A nanobody against FliJ: what each mutation did at the interface

The starting design is a nanobody that sat across two stretches of the flagellar protein FliJ, using its second and third binding loops (CDR2 and CDR3) and part of its framework. FliJ is a soluble component of the bacterial flagellar export machinery. Both the interfaces and the effects on binding described here were computed from modelled structures; nothing was measured.

Target, FliJ: MKYTQKQIDKFNRQKYITELEKISKNLFRMLRDENVCSQSFMVKFEELKKKFDTKEVVQLDSEYHQELKVYIERLYTQTCAVELFSDKALNDIRDAEMSNLNRLQKLKNATSYKKDKHKSKHKHEDWG
Starting nanobody: EVQLVESGGGLVQPGGSLRLSCAASGRTSGIYVAGWFRQAPGQEREFVALILWNEGFTDYSDSAKGRFTISRDNAKNTVYLQMNSLKPEDTGVYFCAARSYSGGFKNYWGQGTQVTVSS

The predicted pose of the binder on its target:
């Protein structure tokens, strides 16, 4: 038995969202952990970014996932501004980004609540 | 390794336009993001625009939004920065930058091209 195109598209969407959430979870943990140095941060970020970038790009319907993708790409561009990403640069990011991390967590909770509560209108296209 | 060569800089009047080009050569298959940065005399290098090589996602600094457009031509391995409505504060050296997975995670920078906006 082979998969339909609809089933393949659903699998690809879930894989993309899974990797998006994985990279964001790891980044947020490292930003909150003051013991993570810039070298360790970048080694892990580059590894996660490379794996994420191998996934087929999908349309993201969830505001949370749309905001996550934009945030990750913006954060990544900040690491491109210097030849060597320093501890100072990482701490500057931490100082600037705590309100964004809190905002994204609240958006995650709201998206999960909406997903679990009721989605009767679009039962197969609405993934949060 | 990757070589980046910028071109298209010059002297232009306020309100004018320039199109910068950044040609990538060498092991370009590993490039996954490219962008433009600029540096005015006495200032640190600042982000202007980026583009993801395969996905086409773009982002701009606040000063560039609405005036500058980054784009790419994958067949030519070239990234462009279309700069419209130029202002004197846009004056500086514009650097192309790229990141690559080839040979480990490495950043590459071009030599820069001068953009001068003055009457």
């Amino acid at each position: 038995m082979k998969y339909t195109q609809k089933q393949i598209d659903k699998f690809n969407r879930q894989k993309y969202i899974t990797e998006l959430e994985k990279i964001s979870k790891n980044l947020f943990r490292m930003l909150r952990d003051e013991n993570v140095c810039s070298q360790s941060f970048m080694v892990k970020f580059e590894e996660l970014k490379k794996k994420f970038d191998t996934k087929e790009v999908v349309q993201l319907d969830s505001e949370y996932h749309q905001e996550l993708k934009v945030y990750i790409e913006r954060l990544y561009t900040q690491t491109c501004a210097v030849e060597l990403f320093s501890d100072k640069a990482l701490n500057d990011i931490r100082d600037a980004e705590m309100s964004n991390l809190n905002r994204l967590q609240k958006l995650k909770n709201a998206t999960s609540y909406k997903k679990d509560k009721h989605k009767s209108k679009h039962k197969h296209e609405d993934w949060g | 390794e990757v070589q980046l060569v910028e071109s298209g800089g010059g002297l232009v009047q306020p309100g004018g336009s320039l199109r910068l080009s950044c040609a990538a050569s060498g092991r370009t298959s590993g490039i996954y993001v490219a962008g433009w940065f600029r540096q005015a005399p006495g200032q640190e290098r600042e982000f202007v625009a980026l583009i993801l090589w395969n996905e086409g996602f773009t982002d701009y600094s606040d000063s560039a939004k609405g005036r500058f457009t980054i784009s790419r031509d994958n067949a030519k391995n070239t990234v462009y920065l279309q700069m419209n409505s130029l202002k004197p504060e846009d004056t500086g050296v514009y650097f192309c930058a790229a990141r690559s997975y080839s040979g480990g995670f490495k950043n590459y920078w071009g030599q820069g091209t001068q953009v001068t906006v003055s009457s």

Residues are numbered sequentially along each chain. In the starting model, the nanobody's F37 and W109, both framework residues, rested against FliJ's A81. In CDR2, L52 lay on E73, F57 on V70, and D59 on R74, with which it also formed a salt bridge; E55 formed another with K69. In CDR3, R99 covered Y76 and F105 sat against K50. This was the first working design.

The first variant carried R99G, in CDR3, removing the arginine that lay on Y76 of the target. It is predicted to weaken binding. The model gave no trustworthy placement for G99, and a likely reason is that glycine has no side chain to cover the tyrosine. The working design stayed as it was.

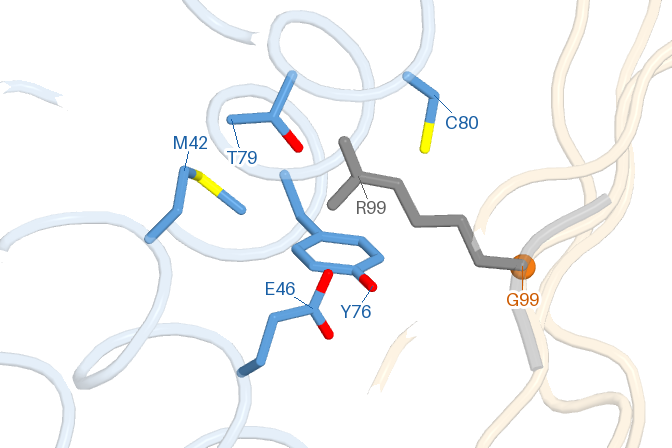
R99G laid onto the earlier design's pose, with the old side chain in gray, the new one in orange and FliJ's M42, E46, Y76, T79 and C80 in blue. Here and below, any dashes link polar atoms that lie close in one sampled model; the text follows the consensus of the predictions, so the two can differ.

Next came a pair in CDR2, L52G and F57N. L52 had contacted E73 and F57 had contacted V70. Together they are predicted to weaken binding by a large margin, and neither new residue was placed reliably. Both mutations remove hydrophobic bulk, which may be why, though the pair cannot be separated. The starting design was retained.

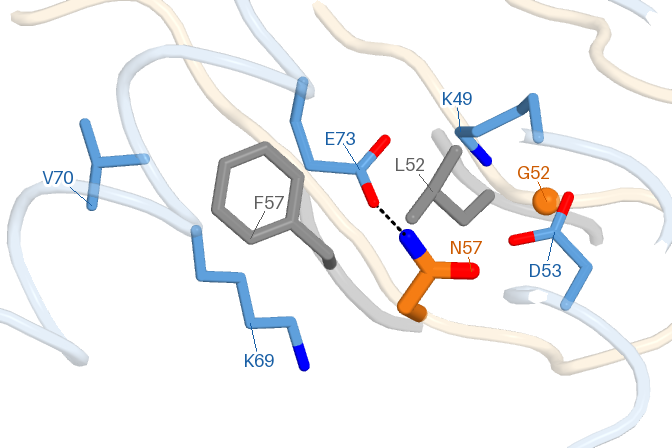
L52G and F57N, with FliJ's K49, D53, K69, V70 and E73.

L52Y was then combined with N107D. L52 again began against E73, while N107, in CDR3, had no steady contact with the target. The variant is predicted to weaken binding, and was not adopted. Neither replacement had a dependable position. Tyrosine is much larger than leucine and may not fit the same space, but the aspartate could also have contributed.

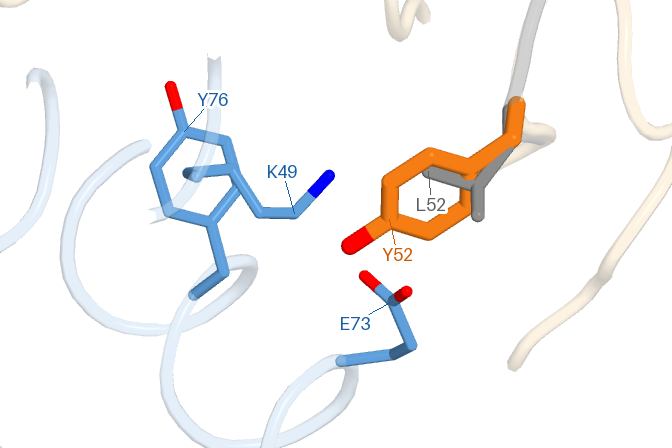
L52Y laid onto the earlier design's pose, with FliJ's K49, E73 and Y76.

R99 was changed again, this time by R99L, which keeps some bulk over Y76 but drops the positive charge. Binding is predicted to weaken, so the working design did not change. L99 could not be placed with confidence. Since neither glycine nor leucine served here, the arginine's charge and length probably both matter.

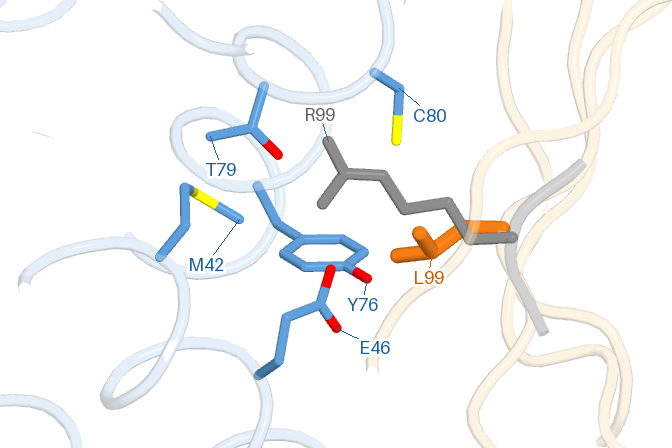
R99L laid onto the earlier design's pose, with FliJ's M42, E46, Y76, T79 and C80.

The following variant joined two CDR2 mutations, L50H and D59E. L50 only grazed E73 and T77, whereas D59 held its salt bridge with R74. This pair, too, is predicted to weaken binding and was set aside. Glutamate keeps the negative charge, so charge loss is not the explanation; with no reliable pose for either residue, the contacts do not settle the cause.

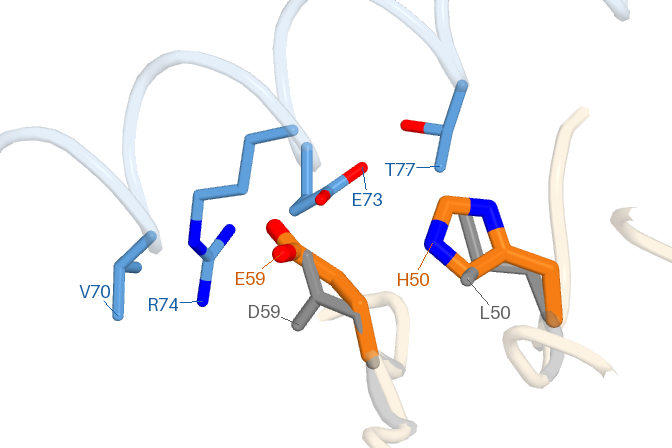
L50H and D59E laid onto the earlier design's pose, with FliJ's V70, E73, R74 and T77.

E55S replaced the CDR2 glutamate that was paired with K69. It is predicted to strengthen binding, and it became the working design. The nanobody shifted on the target, leaving S55 in light contact with E73. V33 now met C80, F37 met V82, and R45 formed a salt bridge with E83. In exchange, F57 left V70, D59 lost its salt bridge with R74, and R99 left Y76. A small, uncharged serine is probably easier to accommodate near the acidic E73 than a glutamate.

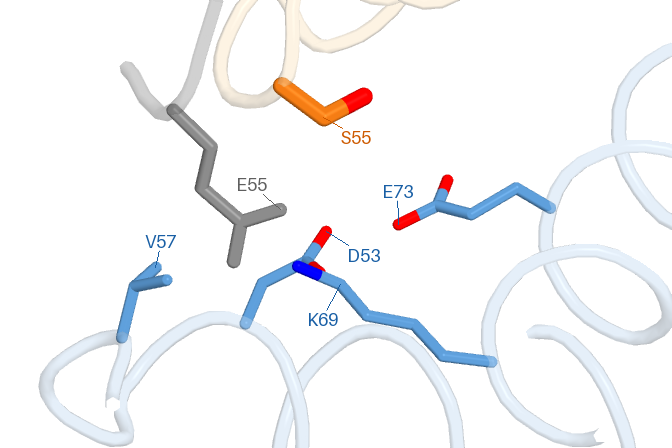
E55S, with FliJ's D53, V57, K69 and E73.

V33L was a modest enlargement in CDR1, where V33 lay against C80. It is predicted to weaken binding, and the E55S design was kept. L33 still touched C80, but R99 lost a hydrogen bond to the backbone of V82. The extra size may have disturbed the neighboring fit.

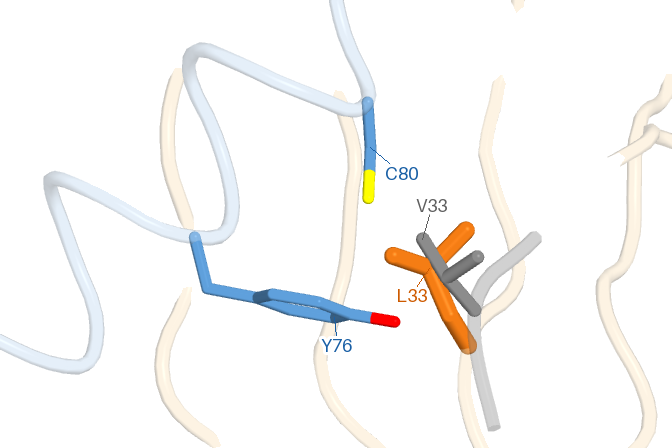
V33L, with FliJ's Y76 and C80.

Y32N, also in CDR1, exchanged a tyrosine that hydrogen-bonded to E46 and lay against both E46 and Y76. The variant is predicted to strengthen binding and was carried forward. N32 hydrogen-bonded to Y76 instead. R99 gained a salt bridge with E46 while losing its bond to the V82 backbone, and Y101 came to rest on D53. The smaller asparagine may have left E46 open to the arginine, a natural partner by charge.

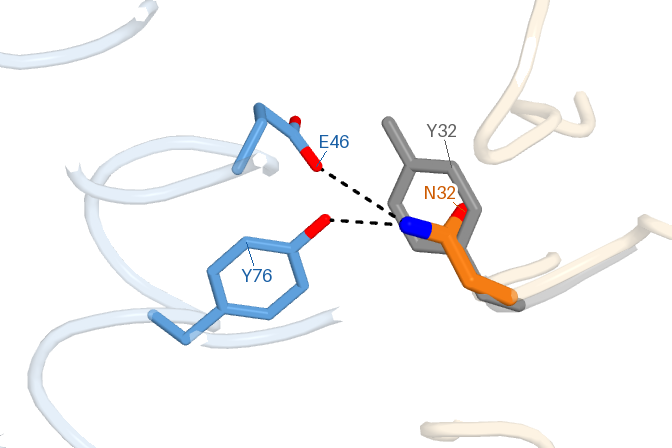
Y32N, with FliJ's E46 and Y76.

F57I and G104F were made together. F57 now covered E73, R74 and T77, and G104, in CDR3, only brushed E46. Binding is predicted to stay about the same, and the working design was left alone. I57 kept only E73, while F104 reached V43 and Y101 added K49; L52 lost E73 and D59 lost T77. The gains and losses may simply have offset each other.

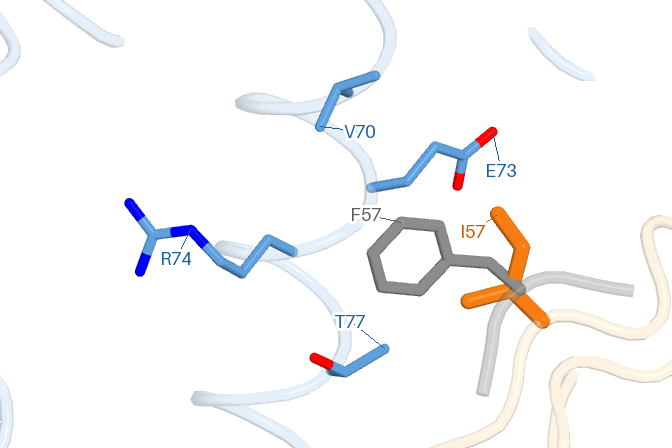
F57I, with FliJ's V70, E73, R74 and T77.

R99G returned alongside F105H, both in CDR3. R99 had its salt bridge with E46 and also touched C80; F105 lay against M42, V43 and E46. The pair is predicted to weaken binding greatly and was dropped. Neither new residue was placed reliably. Loss of the arginine's charge beside E46 is a likely part of the cause, but the share due to histidine is unknown.

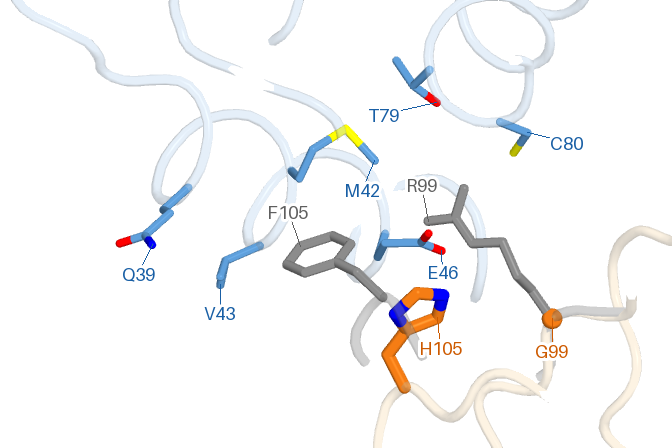
R99G and F105H laid onto the earlier design's pose, with FliJ's Q39, M42, V43, E46, T79 and C80.

N32S and L52R were paired next. N32 held its hydrogen bond to Y76, and L52 covered E73, Y76 and T77. A large weakening of binding is predicted, so the Y32N design remained in place. The model was unsure of both new residues. An arginine might have been expected to suit the acidic E73, but any such attraction evidently did not make up for what was lost.

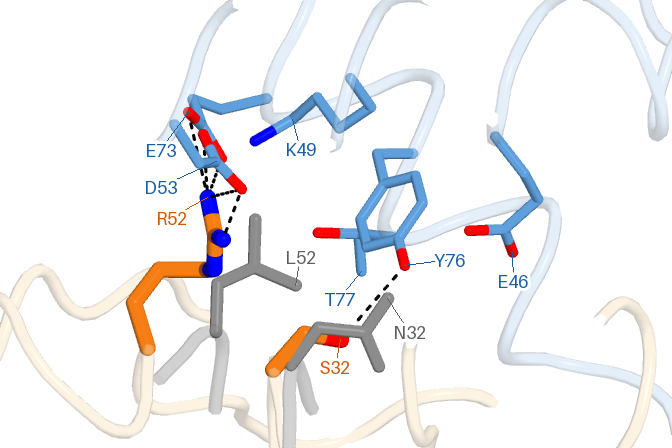
N32S and L52R, with FliJ's E46, K49, D53, E73, Y76 and T77.

L52K tested a positive charge at that position by itself, again replacing the leucine over E73, Y76 and T77. It is predicted to weaken binding greatly, and was not kept. K52 had no reliable pose. With no second mutation to share the blame, the loss belongs to this position, probably because a long, charged chain replaces a compact hydrophobic one.

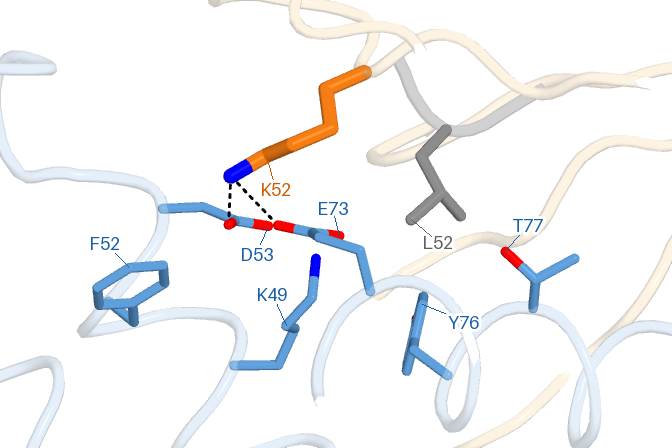
L52K, with FliJ's K49, F52, D53, E73, Y76 and T77.

W53L, in CDR2, was combined with N107Y, in CDR3. W53 had no steady contact with FliJ, and N107 only skimmed E83. Together they are predicted to strengthen binding, and both were carried forward. L53 still made no steady contact, while Y107 hydrogen-bonded to the backbone of C80 and Y101 added K49. Tyrosine's larger, polar-tipped side chain may explain the new bond, but the improvement cannot be assigned to either mutation.

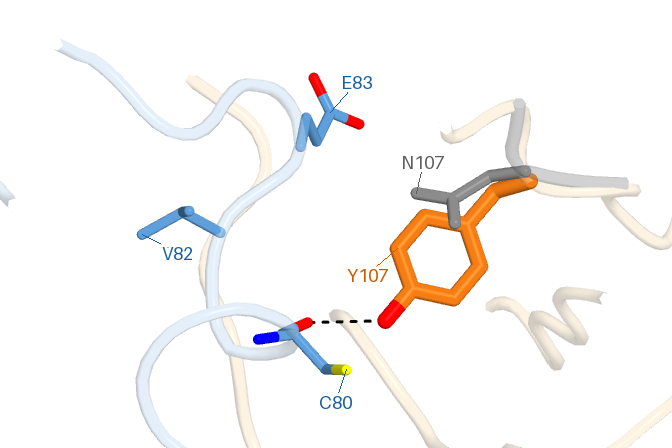
N107Y, with FliJ's C80, V82 and E83.

V33L reappeared with F57Q. V33 touched Y76 and C80, and F57 covered E73, R74 and T77. The variant is predicted to weaken binding, leaving the working design unchanged. L33 kept only C80, Q57 kept only E73, and L52 lost E73. Swapping an aromatic ring for a polar chain may have cost contact, although V33L had also been unfavorable by itself.

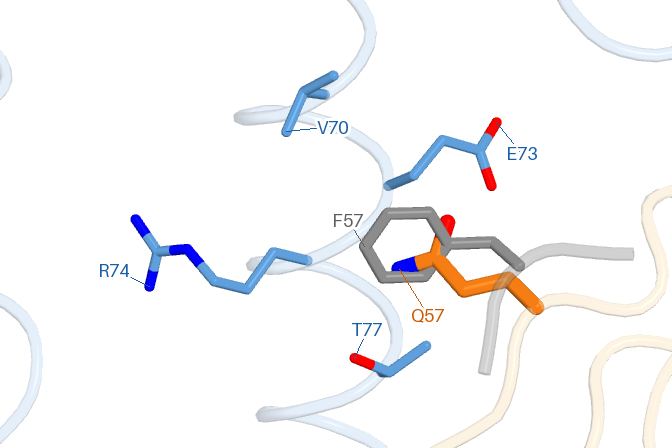
F57Q, with FliJ's V70, E73, R74 and T77.

G104S added a small polar side chain in CDR3, where the glycine had no steady contact with the target. Predicted binding was essentially unchanged, and the mutation was not adopted. S104 made no steady contact either, which fits the flat result.

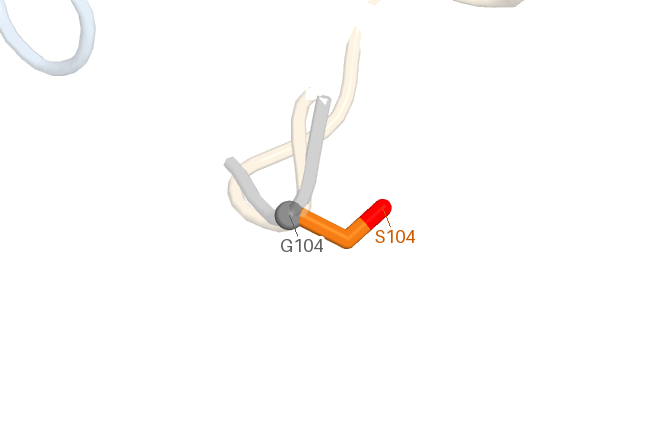
G104S, with no target residue close enough to be drawn.

Y107G removed the tyrosine that hydrogen-bonded to the C80 backbone. Again, binding is predicted to remain about the same, and Y107 was kept. The hydrogen bond disappeared and F105 lost E46, yet the prediction hardly moved. That bond therefore seems to contribute little, and the contacts do not say why.

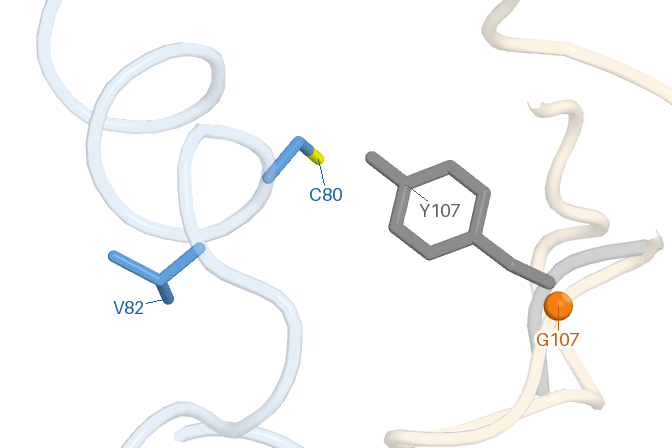
Y107G, with FliJ's C80 and V82.

L50S was combined with G104S. L50 lay against T77, C80 and A81, while G104 still had no steady contact. The pair is predicted to strengthen binding and became the working design. S50 only grazed C80, and S104 lightly met M42 and E46. F47 moved onto C80, and R99 hydrogen-bonded to Y76 and to the backbone of T79. Lost were D59's bond to T77, R99's salt bridge with E46 and F105's contact with V43. The smaller serine at 50 may have made room for F47. As G104S alone had changed little, L50S, or the two acting together, is the likelier source.

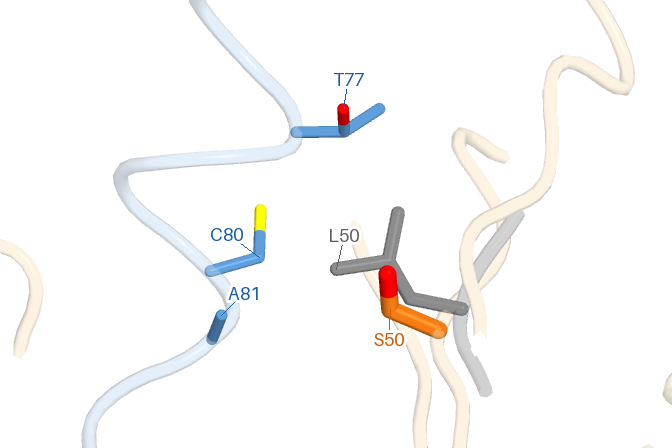
L50S, with FliJ's T77, C80 and A81.

That variant was the best of the series, with binding predicted to be far stronger than the starting design's. It differs from the start by Y32N, L50S, W53L, E55S, G104S and N107Y.

Final nanobody: EVQLVESGGGLVQPGGSLRLSCAASGRTSGINVAGWFRQAPGQEREFVASILLNSGFTDYSDSAKGRFTISRDNAKNTVYLQMNSLKPEDTGVYFCAARSYSGSFKYYWGQGTQVTVSS

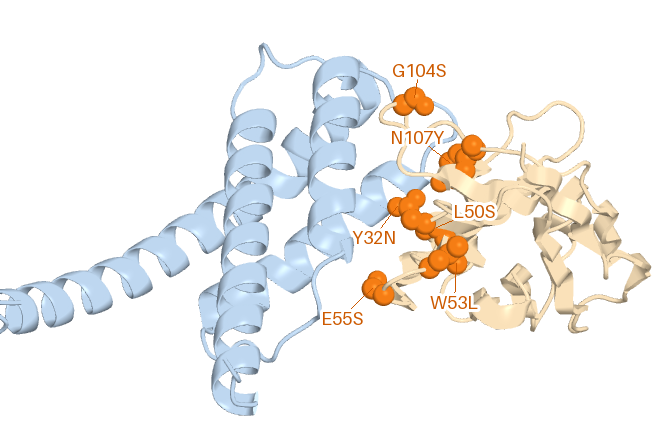
The whole final complex, with FliJ in pale blue, the nanobody in pale orange and the side chains that differ from the start as orange spheres.

In the final model, L52 covers E73, Y76 and T77, and F57 lies beside it on E73, R74 and T77. R99 hydrogen-bonds to Y76 and T79, while F105 reaches M42, F45, E46, T79 and F85. Y101 meets K49, K50 and D53, and the backbones of S102 and G103 hydrogen-bond to E46. On the framework side, F47 rests on C80 and A81, and R45 pairs with E83.

For this face of FliJ, the predictions favor a compact hydrophobic residue at 52: glycine, tyrosine, arginine and lysine all did worse, though only lysine was tried alone. They favor arginine at 99, where glycine and leucine each weakened binding by themselves, and valine over leucine at 33. Small, uncharged or polar residues suit 55 and 32, where serine improved on glutamate and asparagine on tyrosine. Serine at 50 also looks favorable, with less certainty because it arrived with G104S. Aromatic residues at 57 and 105 look worth keeping, but their replacements were always tested in pairs, and isoleucine at 57 came with no net change. Positions 104 and 107 appear tolerant, and the value of W53L remains unresolved. The main things to avoid are placing a charge at 52, even beside the acidic E73, and giving up the arginine at 99.